The target is the TnpV protein from Bacillota: MKELTYNQVGDYLMPNLKAEEPIFNSRYARMRYNYLKTNYPAHLLALKAKNKLNKHLKTVNQEAMQKIEILMEELLKKQPAPDKETHQMKWVQHMNKLKAQAEEIILKEIIYN

The starting nanobody, numbered sequentially rather than by an antibody scheme: EVQLVESGGGVVQPGGSLRLSCAASGFELYEATMSWVRQAPGKGPEWVSSILFGDFGPLYADSVKGRFTISRDNSKNTLYLQMNSLRPEDTALYYCARDADGYLSGGFDVSSQGTLVTVSS

Backbone model:
Amino acid sequence: MKELTYNQVGDYLMPNLKAEEPIFNSRYARMRYNYLKTNYPAHLLALKAKNKLNKHLKTVNQEAMQKIEILMEELLKKQPAPDKETHQMKWVQHMNKLKAQAEEIILKEIIYN
Amino acid sequence: EVQLVESGGGVVQPGGSLRLSCAASGFELYEATMSWVRQAPGKGPEWVSSILFGDFGPLYADSVKGRFTISRDNSKNTLYLQMNSLRPEDTALYYCARDADGYLSGGFDVSSQGTLVTVSS
Repeated sequence: MKELTYNQVGDYLMPNLKAEEPIFNSRYARMRYNYLKTNYPAHLLALKAKNKLNKHLKTVNQEAMQKIEILMEELLKKQPAPDKETHQMKWVQHMNKLKAQAEEIILKEIIYN
Repeated sequence: EVQLVESGGGVVQPGGSLRLSCAASGFELYEATMSWVRQAPGKGPEWVSSILFGDFGPLYADSVKGRFTISRDNSKNTLYLQMNSLRPEDTALYYCARDADGYLSGGFDVSSQGTLVTVSS
């Protein structure tokens, strides 16, 4: 994997050195960033120029994490997981399946909005 | 600046113990699924253990079950791997990593540089 990283800013690739750079510290923050980069690059540039990008990404991530916790709890009540101690791989598969269902809702309502 | 900085590696005799630490900065460990991965000389990477976000508890590779314990201290934002009853086959470069895409369903988006554990007489 290459050490040098670049960010897309409008039509330019810029080294990750100055100004407010995106913080990929959480999954949903990264997904929101990529959504803005692809679909609303002018809006992304404005957030970066105003030093508001990281606050925006943090807020979106916090909202998504709160919602996914609630959704996972609800889904597990309806679709109980297999025994974690004796069926670890099936348990992981079940949890990832439920997370994918919850995440579809999160993406529509919070991330891709 | 997201970083994972690990420590605790070294040389130990068979049957011995070591505790690896992985200090995280730039993100909260409790929001992420974290893993320990090892790579023995001349081999590819091997998943060792994970602790899932949301406190769903630990997972272990069959080769380390009962001997290794993964844990985290959220107040110190630090991940641990307690390795007991070490065997020569456990000799490897150990690193911690953050799962990019959920509960062991994606690759890793951040990893430490690794610390060497050598188990030999």

All structures and binding effects here are computed, not measured, and may be mistaken.

Versus the starting design, which is the first template, P58→Y is predicted to bind better. Proline and tyrosine both make a backbone hydrogen bond with target K84, so that contact does not explain the gain. The benefit may lie elsewhere: binder F56 now reaches target E69, binder Y103 meets target A100, and binder D101 adds a backbone hydrogen bond with target R27. This candidate becomes the template.

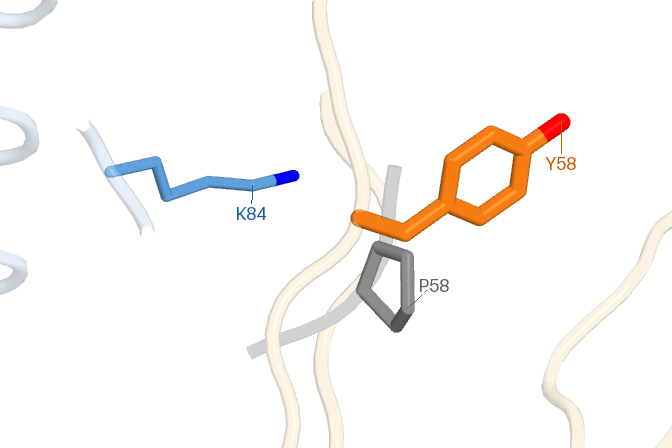
P58→Y beside target K84, with the old side chain in gray, the new one in orange and the target in blue. Dashes in these pictures mark polar contacts in a single prediction; the discussion ignores those that don't recur across predictions.

Note on G54→N with G57→E: predicted binding goes down sharply. The two glycines only graze target E69 and W91, respectively, and the candidate has no reliable placement on the target. These positions may lack room for side chains or need glycine's backbone freedom, though neither mutation can be blamed individually.

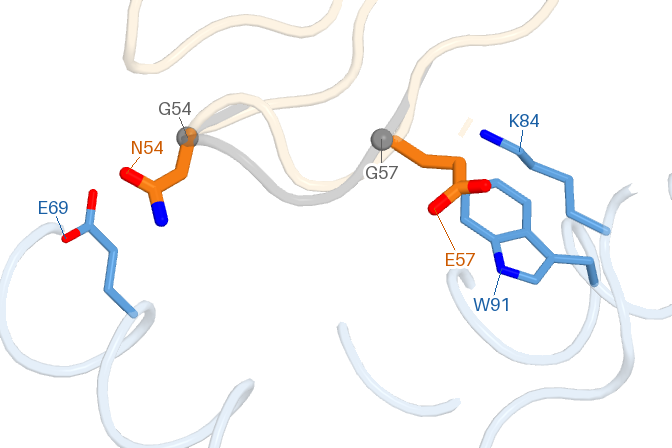
G54→N and G57→E laid onto the template's pose, with target E69, K84 and W91.

Let's talk about L52→M. It is predicted to help binding greatly. Leucine rests against target W91 and M95, while methionine keeps only M95, and binder L104 picks up W91. Binder D101 also moves its backbone hydrogen bond from target R27 to K99. The flexible, unbranched methionine may let its neighbours settle better against this helix. The mutation is carried forward.

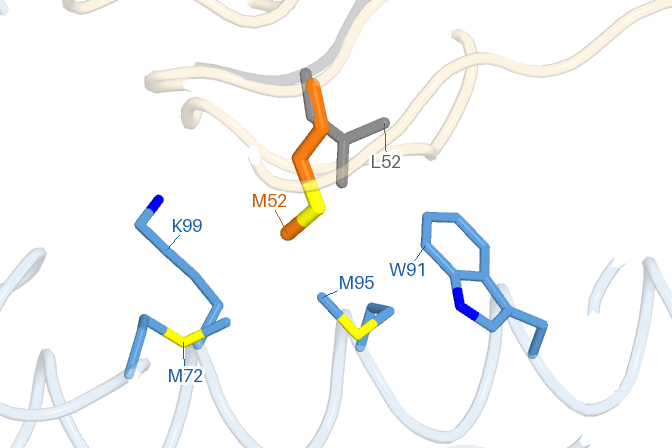
L52→M among target M72, W91, M95 and K99.

Versus the template, L59→G is expected to bind worse. Leucine lies against target K84, Q88, W91 and V92, whereas glycine only brushes Q88. The pose shifts, gaining contacts at target N25 but losing hydrogen bonds to target K99 and E103. Removing nonpolar cover from W91 and V92 is a likely cost, and the template keeps its leucine.

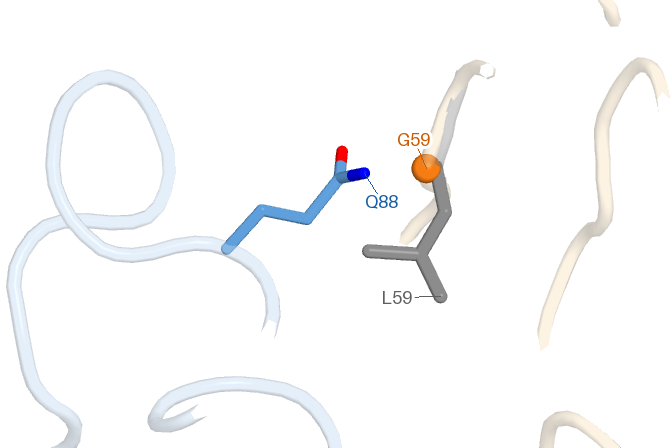
L59→G near target Q88, with the template laid onto the new pose.

Note on F27→Y with L59→F: modelled binding goes down. Either ring at binder position 27 makes only marginal contact with target N25. Phenylalanine at 59 retains target Q88, W91 and V92 but lets go of K84. Its rigid ring may fit less well than an aliphatic chain, but the two effects cannot be separated. Neither mutation is kept.

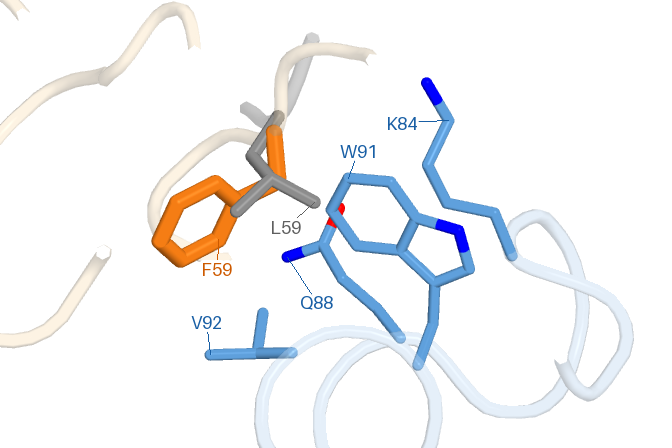
L59→F with target K84, Q88, W91 and V92.

Let's talk about L104→K. It is predicted to hurt binding badly. Leucine sits against target W91 and V92 and makes a backbone hydrogen bond with N96, while lysine holds no lasting contact. The pose shifts, and binder D101 and G102 lose their backbone hydrogen bonds with target K99. New contacts at target N25, S26 and M65 do not compensate. A charged group is probably too costly to bury on the nonpolar patch that leucine covers.

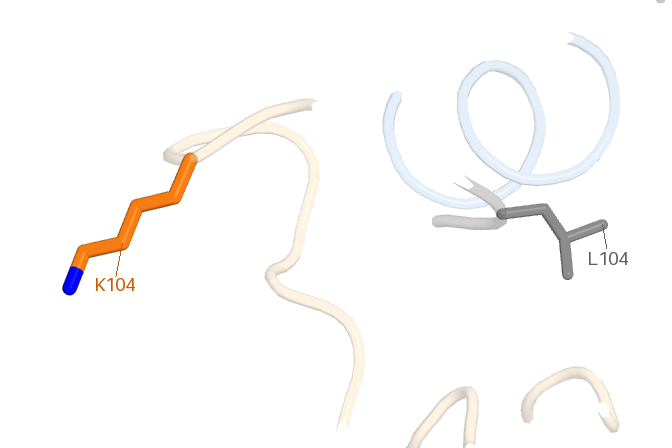
L104→K with the template laid onto the new pose and no target residue near enough to draw.

Versus the template, F53→Y is computed to bind far worse. Phenylalanine nestles among target M65, I68 and K99, and with tyrosine no dependable pose emerges. The only addition is a hydroxyl, which suggests a snug site with no room or hydrogen-bond partner for it.

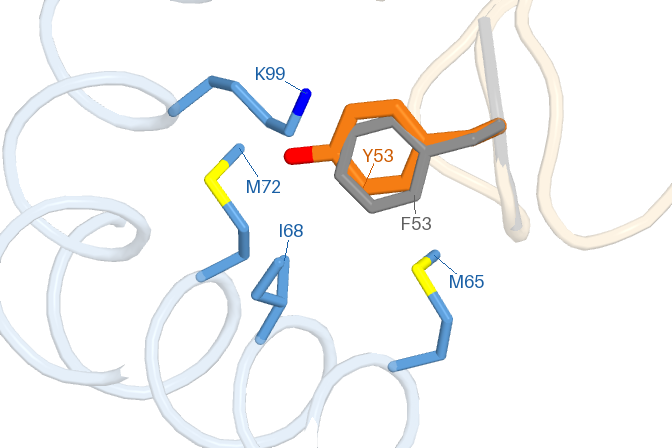
F53→Y laid onto the template's pose, with target M65, I68, M72 and K99.

Note on L59→I with S105→L: predicted binding goes up. Isoleucine keeps target Q88, W91 and V92 and gives up K84, so that contact appears dispensable. Binder position 105, which has no stable partner as serine, now reaches target M89. The extra hydrophobic contact may outweigh the loss of hydrogen bonds to target K99 and E103, although neither mutation is tested alone. Both enter the template.

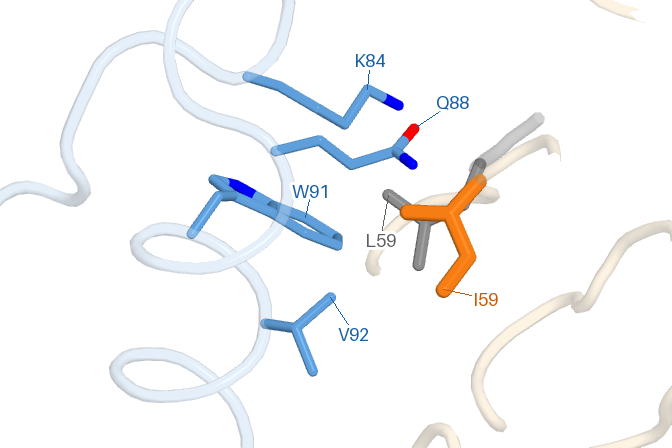
L59→I with target K84, Q88, W91 and V92.

Let's talk about F56→P. It is expected to hurt binding severely. Phenylalanine spans target E69, M72, E73 and L76 on one helix and M95 on another, and the proline candidate cannot be placed with confidence. Proline removes that broad surface and may also distort the binder's loop.

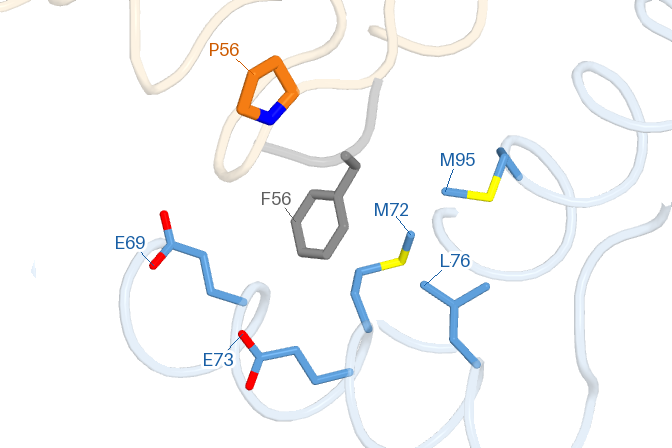
F56→P laid onto the template's pose, with target E69, M72, E73, L76 and M95.

Versus the template, G57→K is predicted to bind far worse. Glycine only skims target K84 and W91, yet lysine leaves the pose unresolved. Candidates with either charge at binder position 57 have now fared poorly, which points to space or backbone shape more than the sign of the charge.

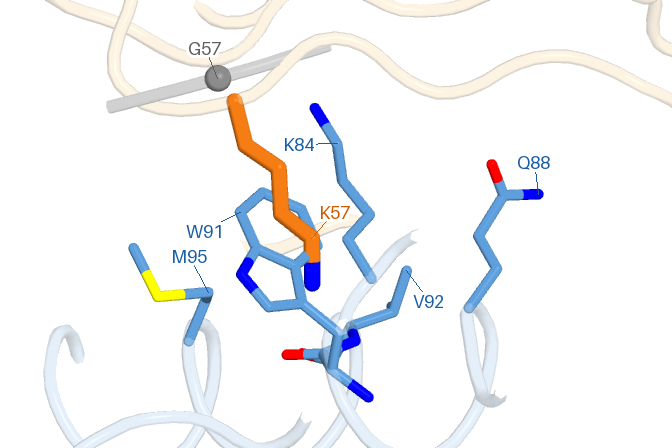
G57→K laid onto the template's pose, with target K84, Q88, W91, V92 and M95.

Note on Y103→N: computed binding stays about level. Tyrosine lies along target N96, K99 and A100. Asparagine keeps N96 and hydrogen-bonds to K99, while binder L105 gains target V92. The trade appears roughly even, and the template is unchanged.

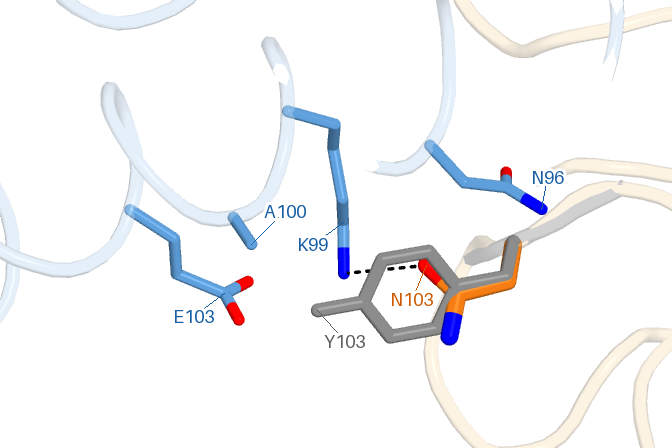
Y103→N with target N96, K99, A100 and E103.

Let's talk about Y58→T with Y103→R. Together they are predicted to hurt binding greatly. In the template, Y58 makes a backbone hydrogen bond with target K84, and Y103 touches target N96, K99 and A100. The candidate has no trustworthy pose to compare. Arginine might be repelled by K99, or threonine might alter the local backbone, but the pair leaves the cause open.

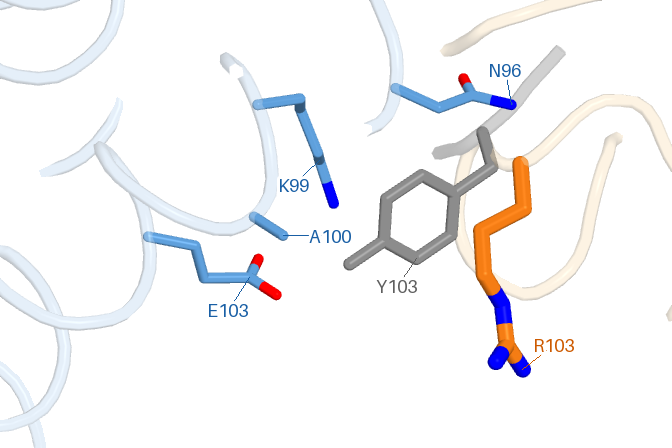
Y103→R laid onto the template's pose, with target N96, K99, A100 and E103.

Versus the template, F56→I is modelled to bind far worse. The ring's contacts with target E69, M72, E73, L76 and M95 disappear, the pose shifts, and isoleucine finds no stable partner. Taken with the proline result, this suggests that the site needs the reach and flat shape of a phenyl ring as well as hydrophobicity.

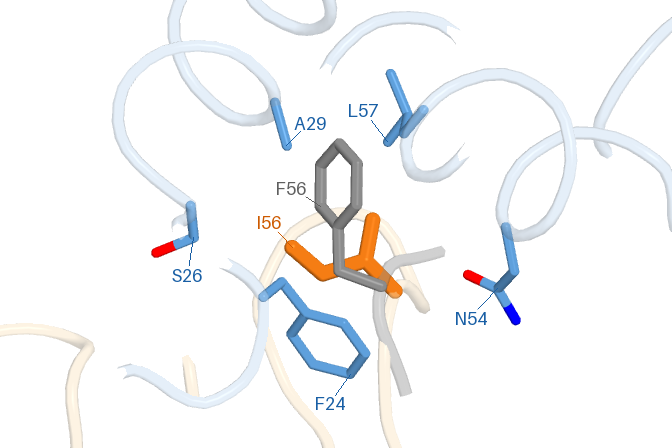
F56→I with the template laid onto the new pose, near target F24, S26, A29, N54 and L57.

Note on Y30→R: predicted binding more or less stays put. Tyrosine leans on target E69 and hydrogen-bonds to it, while arginine forms a salt bridge with the same residue. One way of engaging the carboxylate seems about as good as the other, and the template retains tyrosine.

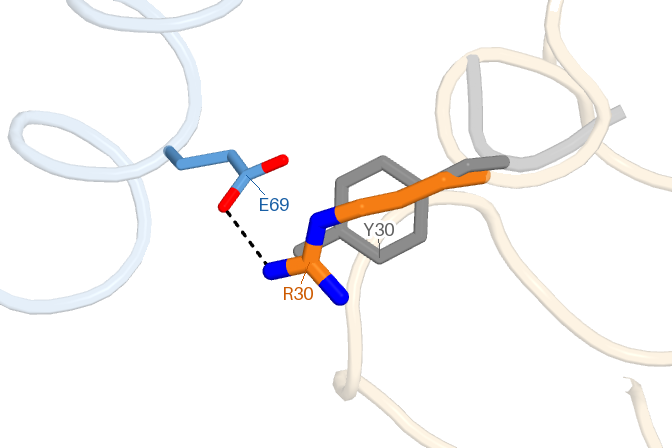
Y30→R beside target E69.

Let's talk about Y103→S. It is expected to leave binding about the same. Serine loses target A100 and hardly reaches N96 and K99, and binder D101 loses some packing against target R27. As with asparagine, the result suggests that the tyrosine ring contributes little despite its contacts. The mutation is not adopted.

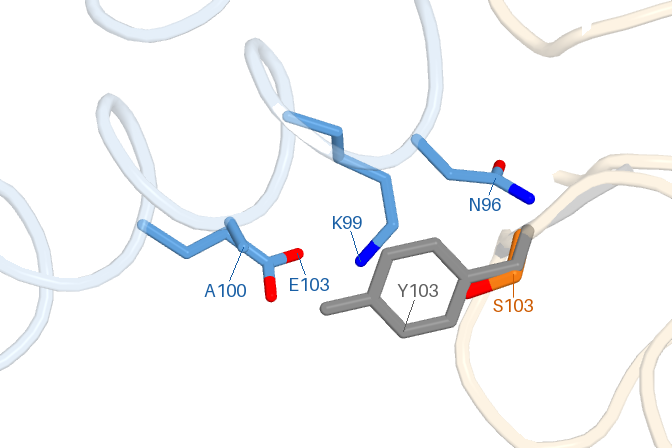
Y103→S with target N96, K99, A100 and E103.

Versus the template, G54→R with G102→T is predicted to bind far worse. The glycines sit at the edge of contact with target E69 and K99, respectively, and the candidate yields no convincing pose, even though arginine could in principle pair with E69. Crowding or backbone strain is plausible, but neither position is ever mutated alone.

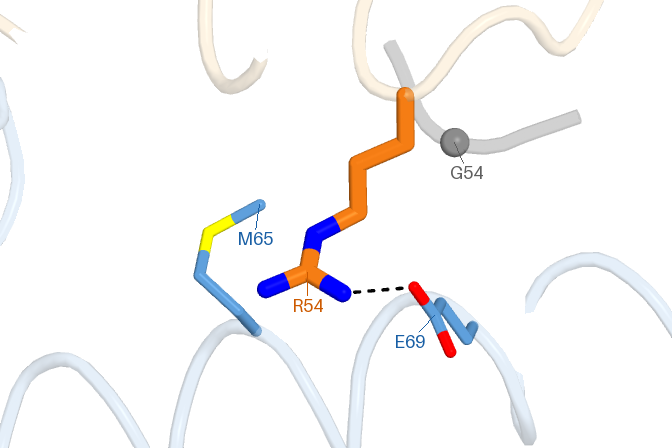
G54→R with target M65 and E69.

The best design overall carries L52→M, P58→Y, L59→I and S105→L. It has a confidently modelled interface and is predicted to bind far better than the start: EVQLVESGGGVVQPGGSLRLSCAASGFELYEATMSWVRQAPGKGPEWVSSIMFGDFGYIYADSVKGRFTISRDNSKNTLYLQMNSLRPEDTALYYCARDADGYLLGGFDVSSQGTLVTVSS

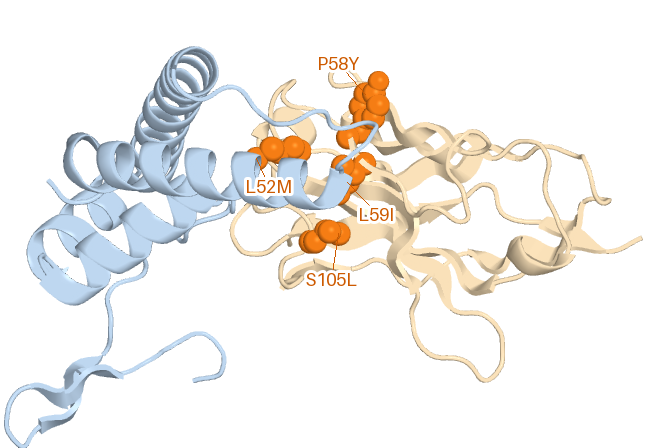
The whole final complex, with the target in pale blue, the binder in pale orange and the side chains that differ from the start as orange spheres.

The predictions favor a binder that covers the target's helices with closely fitting nonpolar side chains. They prefer phenylalanine at binder position 53, against target I68 and K99, and at 56, across target M72, L76 and M95, with methionine at 52 beside them. Target W91 and V92 suit aliphatic residues, leucine or isoleucine at binder position 59 and leucine at 104. Binder L105 extends this cover to target M89, though its benefit is seen only together with I59. Tyrosine is favored over proline at binder position 58, perhaps indirectly.

Around this core, the modelled interface has a salt bridge from binder D101 to target R27 and hydrogen bonds from binder E31, Y60 and R98 to target N61, Q88 and N25, respectively. None of those binder positions is tested by mutation. There is room to vary binder position 30, which accepts tyrosine or arginine, and 103, which accepts tyrosine, asparagine or serine.

On the binder, the predictions argue against a hydroxyl on F53, proline or isoleucine at 56, glycine at 59 and lysine at 104. They also favor keeping G57 and, on the weaker evidence of paired mutations, G54 and G102.